# Side-chain swaps in a minibinder against a Clp ATPase C-terminal domain-containing protein

The target is a Clp ATPase C-terminal domain-containing protein from Ignavibacteriota.

Target sequence, possibly a single domain: MFSGAISVKINSEVQILAVRFKARWLAEKVGLDKGPAGVLSAIISEIARLIVTQTSSGRIDIFSIRDKSRVGITVLAFLENCIKKEIEEKTFEKQKILKRMDLRTLAAKHIIDEFKVYPGNDKELMMQITKWV

Starting binder sequence: SDDDLDELYRRLLEAAKEGSPASYLAAIKYVLHKASLARKDEILDKFVAAIKQISEEYPGVPTAEVTVTAETAKGEREVTVDVPLN

In silico complex, binder last:
């Protein structure tokens, strides 16, 4: 029985590597096969890169989850403190990034089960990815 | 204060319509993310109470276990609830 949570503040490229390896480790500890765990960690690395390039700060939280028949992993990514000018000028880029993540989610739907985007206030975005073992 | 708790309840009701354990987790983690350290213990208590209230609206449905960990003013706290999967 494994119950675990990881929280990584993302400020620089150093944390991109850190969160990628921690995500891979937790995914495998939860019981995800190495292939799906690798794809999930690659997706998390892409989100971390978005945080570094599109915000002043952000955070990625990774959790085990379970229901009566399954155990899985959920990733919550918080993108914070977008500058107002960048939000307006990057509205197309934000939509393009969300469309790219949608395309990556479609490509990874063989190995992930949920991908959702939650609006926040004007300066933030939260993303959710879930994979059941 | 009241706004945070109202926001929590609203998001939990939407999570119940979705019926996914990840949706409940997203709701509580969003509210915790925005909250001050001093508020997090109360928010966790309200989360537990709100889930019990929502569960009464979905008798007999399957449930999933959701565990939430947060640093509070009293130290790290972990709560586990069974959420209905509508």
């Amino acid at each position: 029985m494994f119950s675990g949570a990881i929280s990584v503040k993302i400020n620089s490229e150093v944390q991109i590597l850190a969160v990628r390896f921690k995500a891979r480790w937790l995914a495998e500890k939860v019981g995800l096969d190495k292939g799906p765990a690798g794809v999930l960690s690659a997706i998390i690395s892409e989100i971390a890169r978005l945080i570094v390039t599109q915000t002043s700060s952000g955070r990625i939280d990774i959790f085990s989850i379970r229901d009566k028949s399954r155990v899985g992993i959920t990733v919550l990514a918080f993108l914070e403190n977008c500058i107002k000018k960048e939000i307006e000028e990057k509205t197309f880029e934000k939509q393009k990034i969300l469309k790219r993540m949608d395309l990556r989610t479609l490509a990874a739907k063989h190995i992930i089960d949920e991908f959702k985007v939650y609006p926040g206030n004007d300066k933030e975005l939260m993303m959710q990815i879930t994979k059941w073992v | 204060s009241d706004d945070d708790l109202d926001e929590l309840y609203r998001r939990l009701l939407e999570a119940a319509k979705e019926g996914s354990p990840a949706s409940y987790l997203a709701a509580i983690k969003y509210v915790l993310h925005k909250a001050s350290l001093a508020r997090k213990d109360e928010i966790l208590d309200k989360f537990v109470a709100a889930i019990k209230q929502i569960s009464e609206e979905y008798p007999g449905v399957p449930t999933a276990e959701v565990t939430v960990t947060a640093e509070t003013a009293k130290g790290e706290r972990e709560v586990t609830v069974d959420v209905p999967l509508n």

All structures here are computed, and every effect on binding is a prediction drawn from them rather than a measurement.

## S23N, H33D and T67H

Is the S23N/H33D/T67H mutant predicted to bind better than the starting design? No, it is predicted to bind worse.

In the starting design, binder S23 hydrogen-bonds to target K116, and T67 grazes target S3. Binder H33 hydrogen-bonds to target R59 and E80 and rests against R59 and F78. The mutant cannot be placed reliably. Aspartate would remove a ring and bring negative charge near target E80, a plausible cost, though the other swaps may contribute. The starting design remains the current lead.

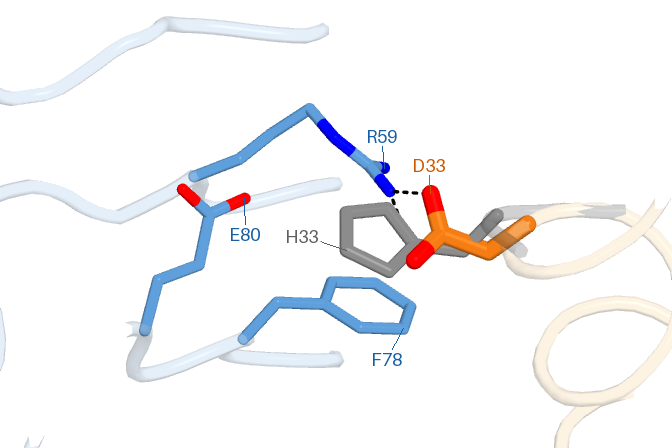
H33D, with the old side chain in gray, the new one in orange, and target R59, F78 and E80 in blue. Throughout, dashed lines are the polar contacts of just the one model drawn; the text follows the consensus of the predictions, so the two can differ.

## P21K

What does P21K do to the predicted strength of the complex? It weakens it.

Binder P21, in helix 2, only brushes target W132, yet lysine here leaves no dependable binding pose. So light a contact hardly explains the loss. Proline may help shape the helix's start, or a long, charged side chain may fit poorly. The swap is dropped.

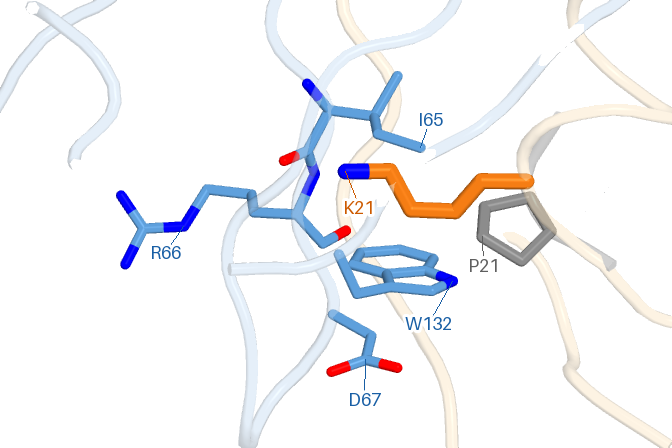
P21K laid onto the earlier pose, beside target I65, R66, D67 and W132.

## E18Q, S20R and S23H

Which word describes the predicted effect of E18Q, S20R and S23H on binding? Decline.

Target K116 normally receives a salt bridge from binder E18 and a hydrogen bond from binder S23, while binder S20 skims target E114. The mutant's placement is uncertain, but glutamine lacks the charge for a salt bridge, and the other swaps add bulk nearby. Either change could matter, and no swap is kept.

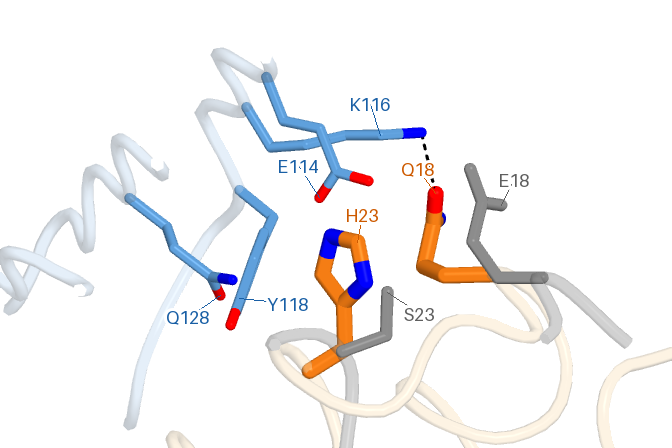
S23H and E18Q near target E114, K116, Y118 and Q128.

## K29R, A64G and T69L

Is the K29R/A64G/T69L mutant likely to gain or lose affinity? It is predicted to gain.

Binder R29 does what lysine did, forming a salt bridge with target D61 and lying against F63 and L76. In binder strand 1, G64 trades alanine's packing on target D67 for light contact with R66 and D67, and L69 just reaches target A5. These modest shifts single out no cause. All three swaps enter the current lead.

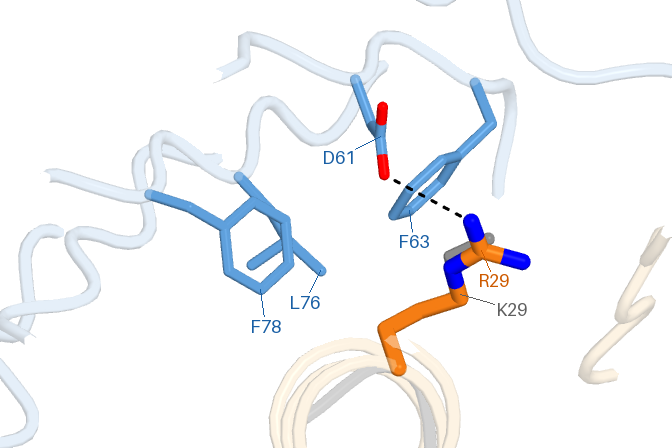
K29R with target D61, F63, L76 and F78.

## H33R and E65W

Do H33R and E65W damage binding? They don't; predicted binding is stable.

Binder R33 stays against target F78 and turns the hydrogen bond with target E80 into a salt bridge, but leaves target R59. Binder W65 retains the packing and backbone hydrogen bond with target R66 and adds contact with target M1. Elsewhere, binder S20 and Y30 gain hydrogen bonds to target E114 and E124, respectively. The additions bring no clear advantage, so the current lead stands.

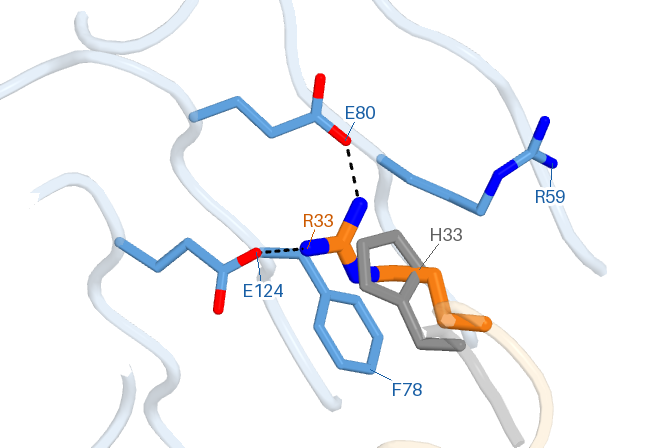
H33R among target R59, F78, E80 and E124.

## A26E, E65P and L69K

Is the A26E/E65P/L69K mutant predicted to be the better binder? No, it is predicted to be far worse.

In the current lead, binder A26 sits against target Y118, E65 pairs its backbone with target R66, and L69 grazes target A5. No trustworthy pose emerges for the mutant. Glutamate may be too large and polar for alanine's place, while proline lacks a backbone NH and could disturb strand pairing. Lysine's share is unknown, and all three swaps are discarded.

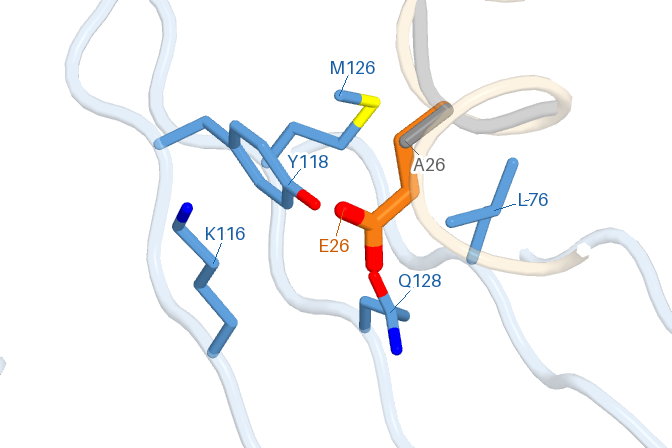
A26E laid onto the earlier pose, with target L76, K116, Y118, M126 and Q128.

## R29W, Y30M and H33Y

What do R29W, Y30M and H33Y do to the strength of the complex? They are predicted to weaken it.

These helix 2 positions all face the target: R29 meets its D61, F63 and L76; Y30 meets its G120, N121 and M126; and H33 meets its R59, F78 and E80. The new contacts cannot be read with confidence. Larger rings at binder positions 29 and 33 may crowd this face, and methionine cannot replace tyrosine's hydrogen bond to the target N121 backbone. The current lead stays.

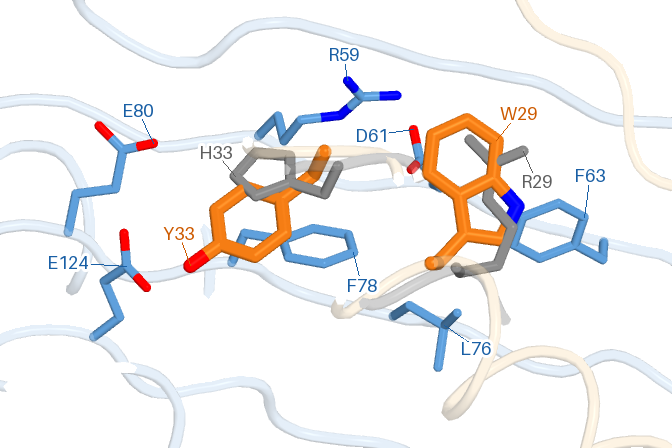
R29W and H33Y facing target R59, D61, F63, L76, F78 and E80.

## S20F, L25G and A26R

What is the predicted binding consequence of S20F, L25G and A26R? Decline, and a large one.

Binder L25 normally covers target F63, A26 meets target Y118, and S20 lightly touches target E114. The mutant finds no reliable placement. Glycine removes a hydrophobic side chain and tends to destabilize helices, while arginine, like glutamate earlier, may overfill position 26. Neither effect is separated from that of S20F, and nothing carries forward.

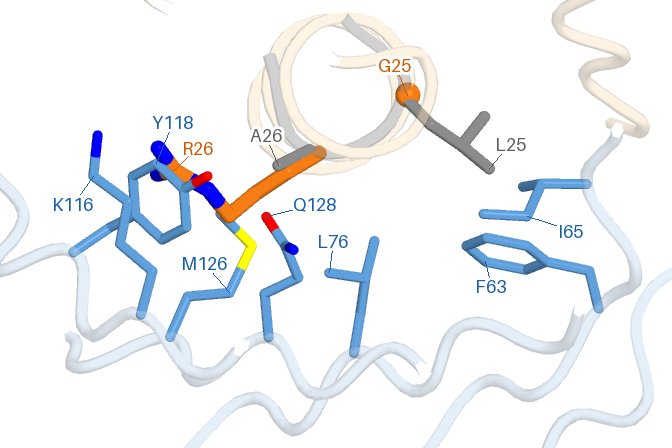
A26R and L25G laid onto the earlier pose, near target F63, I65, L76, Y118 and Q128.

## E78Q

Is the E78Q mutant likely to gain or lose affinity? Likely neither; predicted affinity holds.

Binder E78, in strand 2, scarcely reaches target S3, and glutamine makes no lasting contact. The charge appears to matter little in this setting. The current lead keeps E78.

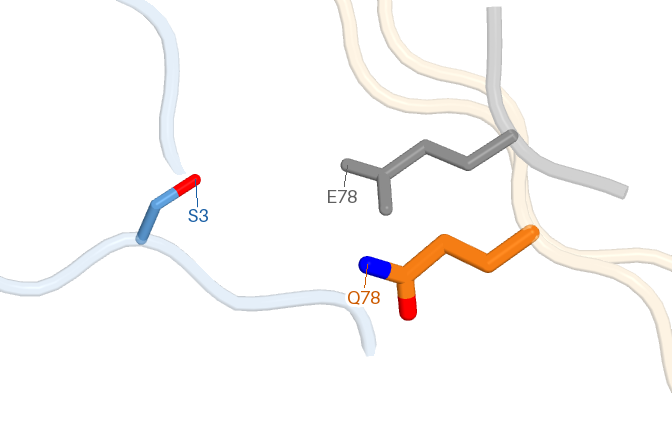
E78Q beside target S3.

## K74D

Does K74D harm binding? It doesn't; computed binding is about the same.

Neither side chain at this binder loop position holds onto the target, which probably explains why reversing the charge is tolerated. Elsewhere, binder P62 gains packing against target K68, while binder E18 and E65 lose theirs against target K116 and R66. The swap is not kept.

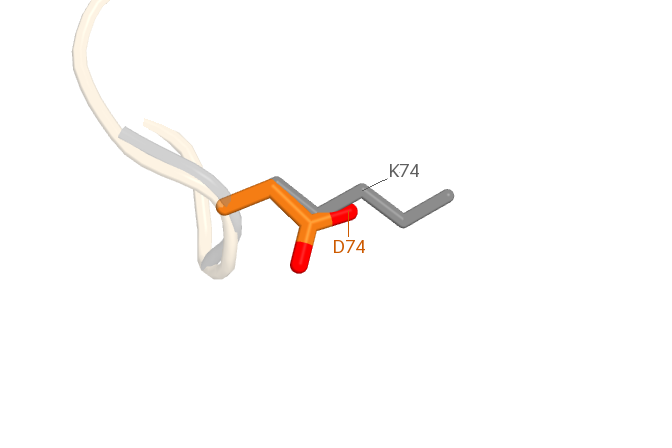
K74D, with the old binder laid onto the new pose and no target residue close enough to draw.

## P21E, T63Y and G64H

Is the P21E/T63Y/G64H mutant predicted to outdo the current lead? No, it is predicted to bind worse.

The original binder residues make only glancing contacts: P21 with target R66 and W132, T63 with target D67 and K68, and G64 with target R66 and D67. The mutant's pose is unresolved. Larger side chains may crowd this edge, and losing proline again accompanies a decline, though the cause is not isolated. The current lead is unchanged.

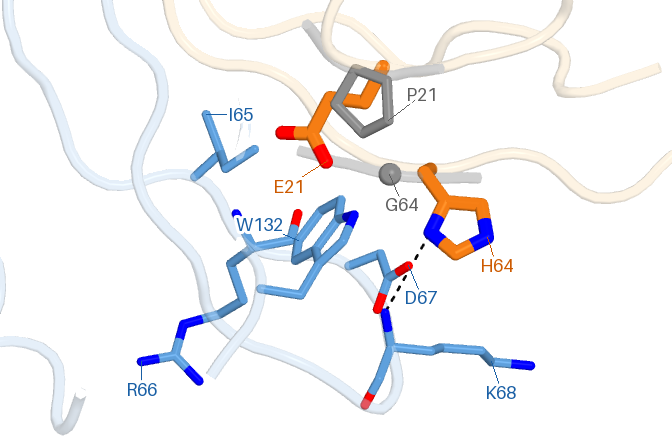
P21E and G64H near target I65, R66, D67, K68 and W132.

## A22Y and L25W

How do A22Y and L25W change the modelled strength of the complex? They weaken it greatly.

Binder A22 fits against target Q128 and L25 against target F63. With large aromatic rings in both places, no convincing pose remains. A helix lying closely across strands has limited room beneath it, so the extra bulk may push the partners apart. Both swaps are dropped.

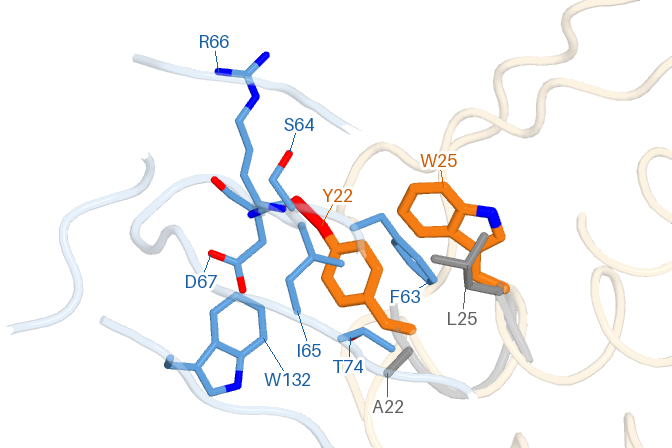
A22Y and L25W with target F63, I65, T74 and W132.

## S23G and Y30L

Which word sums up the predicted effect of S23G and Y30L on binding? None.

Binder G23 brushes target Y118 and Q128 as serine did. Binder L30 gives up target G120 and the hydrogen bond to the N121 backbone, but keeps M126 and adds Y118. Binder E18 and H33 also lose packing against target K116 and R59. Hydrophobic contact may therefore be enough at position 30. The current lead nevertheless retains S23 and Y30.

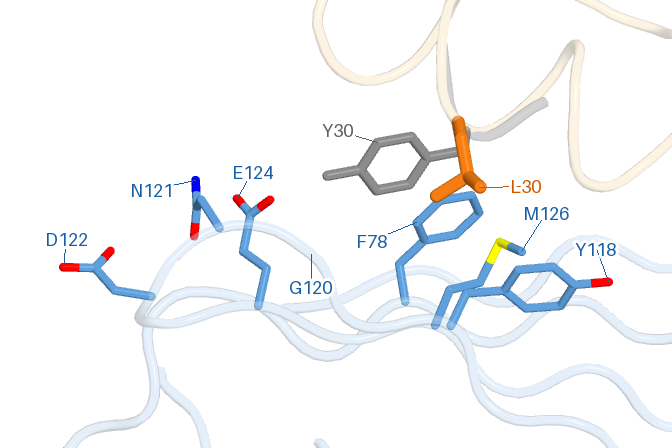
Y30L among target Y118, G120, N121, E124 and M126.

## S36D and G64A

Is the S36D/G64A mutant expected to gain or lose affinity? Neither; its predicted affinity is comparable.

Binder position 36 stays clear of the target with either residue. Restoring binder A64 restores packing against target D67, while binder E65 loses its packing and backbone bond with target R66, and Y30 leaves target G120. The result suggests that glycine is not essential at position 64. Neither swap is adopted.

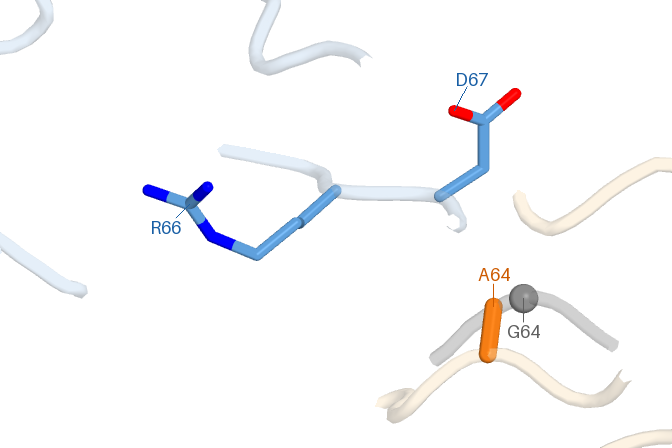
G64A beside target R66 and D67.

## V66I, A73P and E78Q

Do V66I, A73P and E78Q damage binding? They don't; predicted binding improves.

None of the new residues contacts the target steadily, and binder E65 loses packing against target R66, so contacts do not explain the gain. E78Q alone was neutral, which points toward the other swaps or the combination. Isoleucine suits strands and proline can stiffen loops, so a steadier binder fold is one possibility. This mutant becomes the current lead.

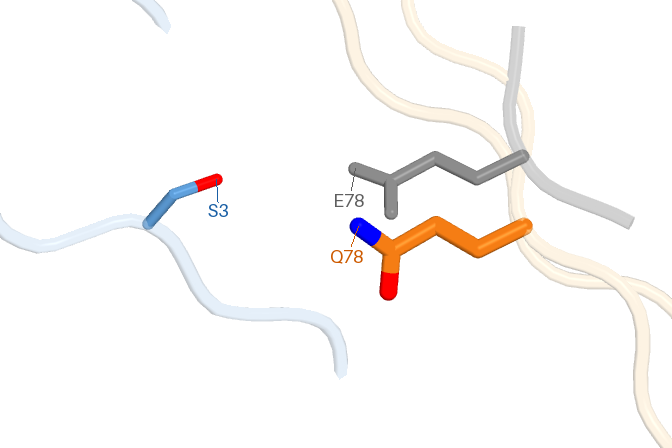
E78Q shown with target S3.

## P21E and L25Y

Is the P21E/L25Y mutant predicted to be the stronger binder? No, it is predicted to be weaker.

Binder E21 exchanges proline's contact with target I65 for packing against target R66 and a hydrogen bond to its backbone. Binder Y25 keeps target F63 and adds L76, while binder A26 and Y30 gain target L76 and E124. However, binder A22 comes away from target T74 and Q128, and E18 loses packing against target K116. The larger residues may shift the helix at a cost that outweighs the new contacts. Both swaps are left behind.

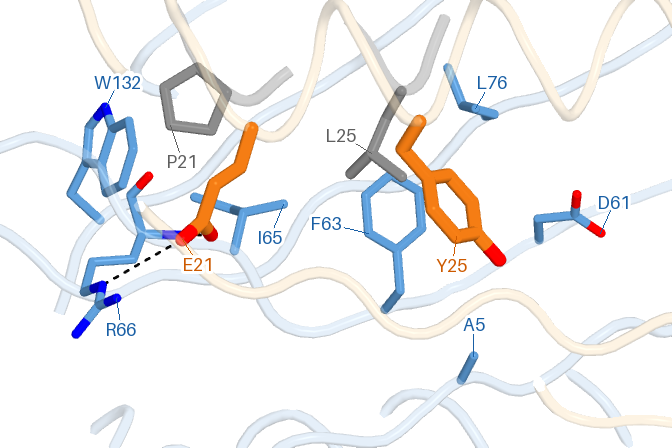
L25Y and P21E near target F63, I65, R66, L76 and W132.

## L37P

What does L37P do to the computed strength of the complex? It strengthens it.

Neither residue makes steady contact with the target, so the benefit is presumably indirect. Binder position 37 begins helix 3, just after a loop. Proline is often comfortable at a helix's start and might help fix the turn from helix 2. The swap joins the current lead.

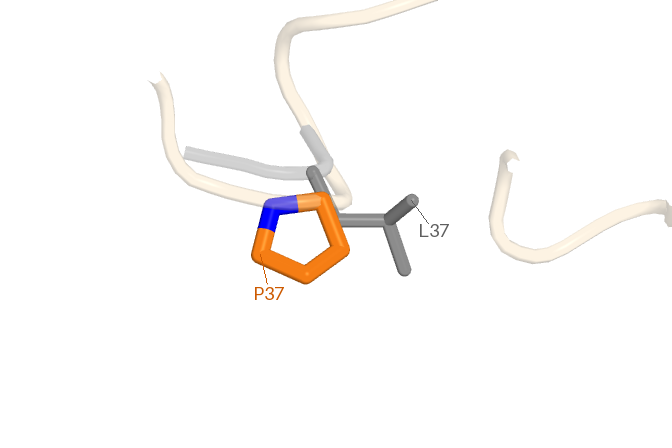
L37P, with no target residue close enough to draw.

## K17G and Y58H

What is the predicted binding consequence of K17G and Y58H? Improvement.

Binder position 17, in helix 1, and position 58, in a loop, have no persistent target contact before or after. The contacts thus offer no explanation. Glycine might ease the turn toward helix 2, but neither swap is tested alone. Both carry forward.

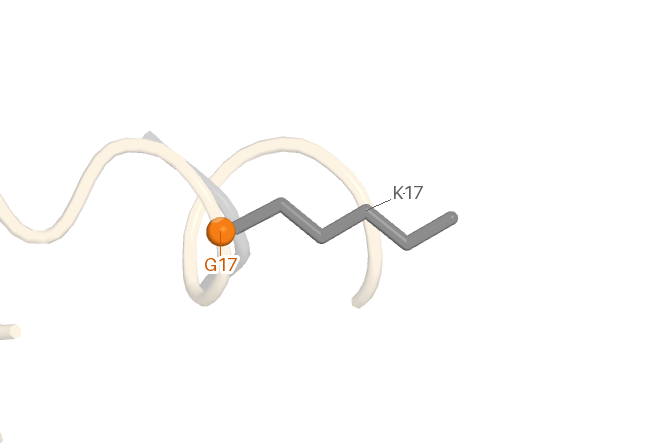
K17G, with no target residue within drawing range.

## Y9R, R29M and K40Q

Is the Y9R/R29M/K40Q mutant likely to gain or lose affinity? It is predicted to gain.

In the current lead, binder R29 forms a salt bridge with target D61 and a hydrogen bond with S7, but also lies near the like charge of target R59. Methionine gives up those bonds and removes the repulsion while still covering target F63 and L76. Binder positions 9 and 40 remain off the interface.

Binder H33 gains a hydrogen bond to target R59, E65 gains one to target S3, and T67 settles against target G4. Meanwhile, binder R11 loses its bond to the target P119 backbone, and A22 leaves target T74. Packing may matter more than charge at position 29, although R29M is not isolated. All three swaps are kept.

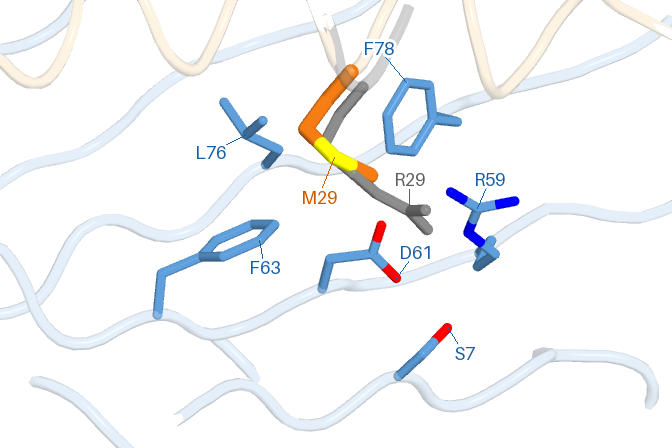
R29M among target S7, R59, D61, F63, L76 and F78.

## The resulting design

This last mutant is the best overall and is predicted to bind far better than the start, with a confidently modelled interface. Relative to the start, it carries Y9R, K17G, K29M, L37P, K40Q, Y58H, A64G, V66I, T69L, A73P and E78Q.

Final binder sequence: SDDDLDELRRRLLEAAGEGSPASYLAAIMYVLHKASPARQDEILDKFVAAIKQISEEHPGVPTGEITVLAETPKGERQVTVDVPLN

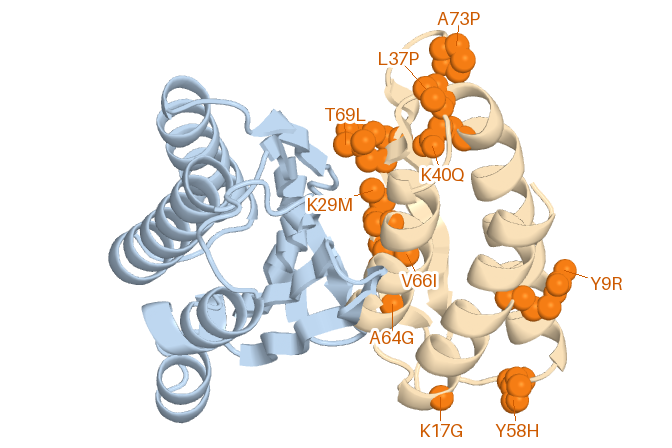
The whole final complex, with the target in pale blue, the binder in pale orange, and side chains that differ from the start as orange spheres.

## What this target wants from a binder

The predictions favor a helix that lies closely across the target's strands, with modestly sized hydrophobic side chains at its center. Binder L25 covers target F63 and T74, small A26 meets target Y118, and flexible M29 reaches target F63 and L76. Binder position 30 appears to need hydrophobic contact with target M126, which tyrosine or leucine supplies.

Polar partners surround that center. Acidic binder E18 pairs with target K116, and basic K34 with target E124. Binder H33 rests on target F78 and hydrogen-bonds to R59 and E80; arginine also appears tolerated there.

The binder's strands and loops extend the interface. E65 makes a backbone hydrogen bond and a salt bridge with target R66. Binder T67, L69 and Q78 lie along target G4, A5 and S7, while binder P62 and L85 meet target K68 and D67.

The predictions favor keeping binder P21 and avoiding large rings at positions 22, 25 and 29, glycine at 25, long charged residues at 26, aspartate or tyrosine at 33, and proline at 65. Except for P21K, these warnings come from combined swaps and are tentative individually. The predictions also reward changes away from the contact surface, most clearly L37P, perhaps because they hold the binding face in shape.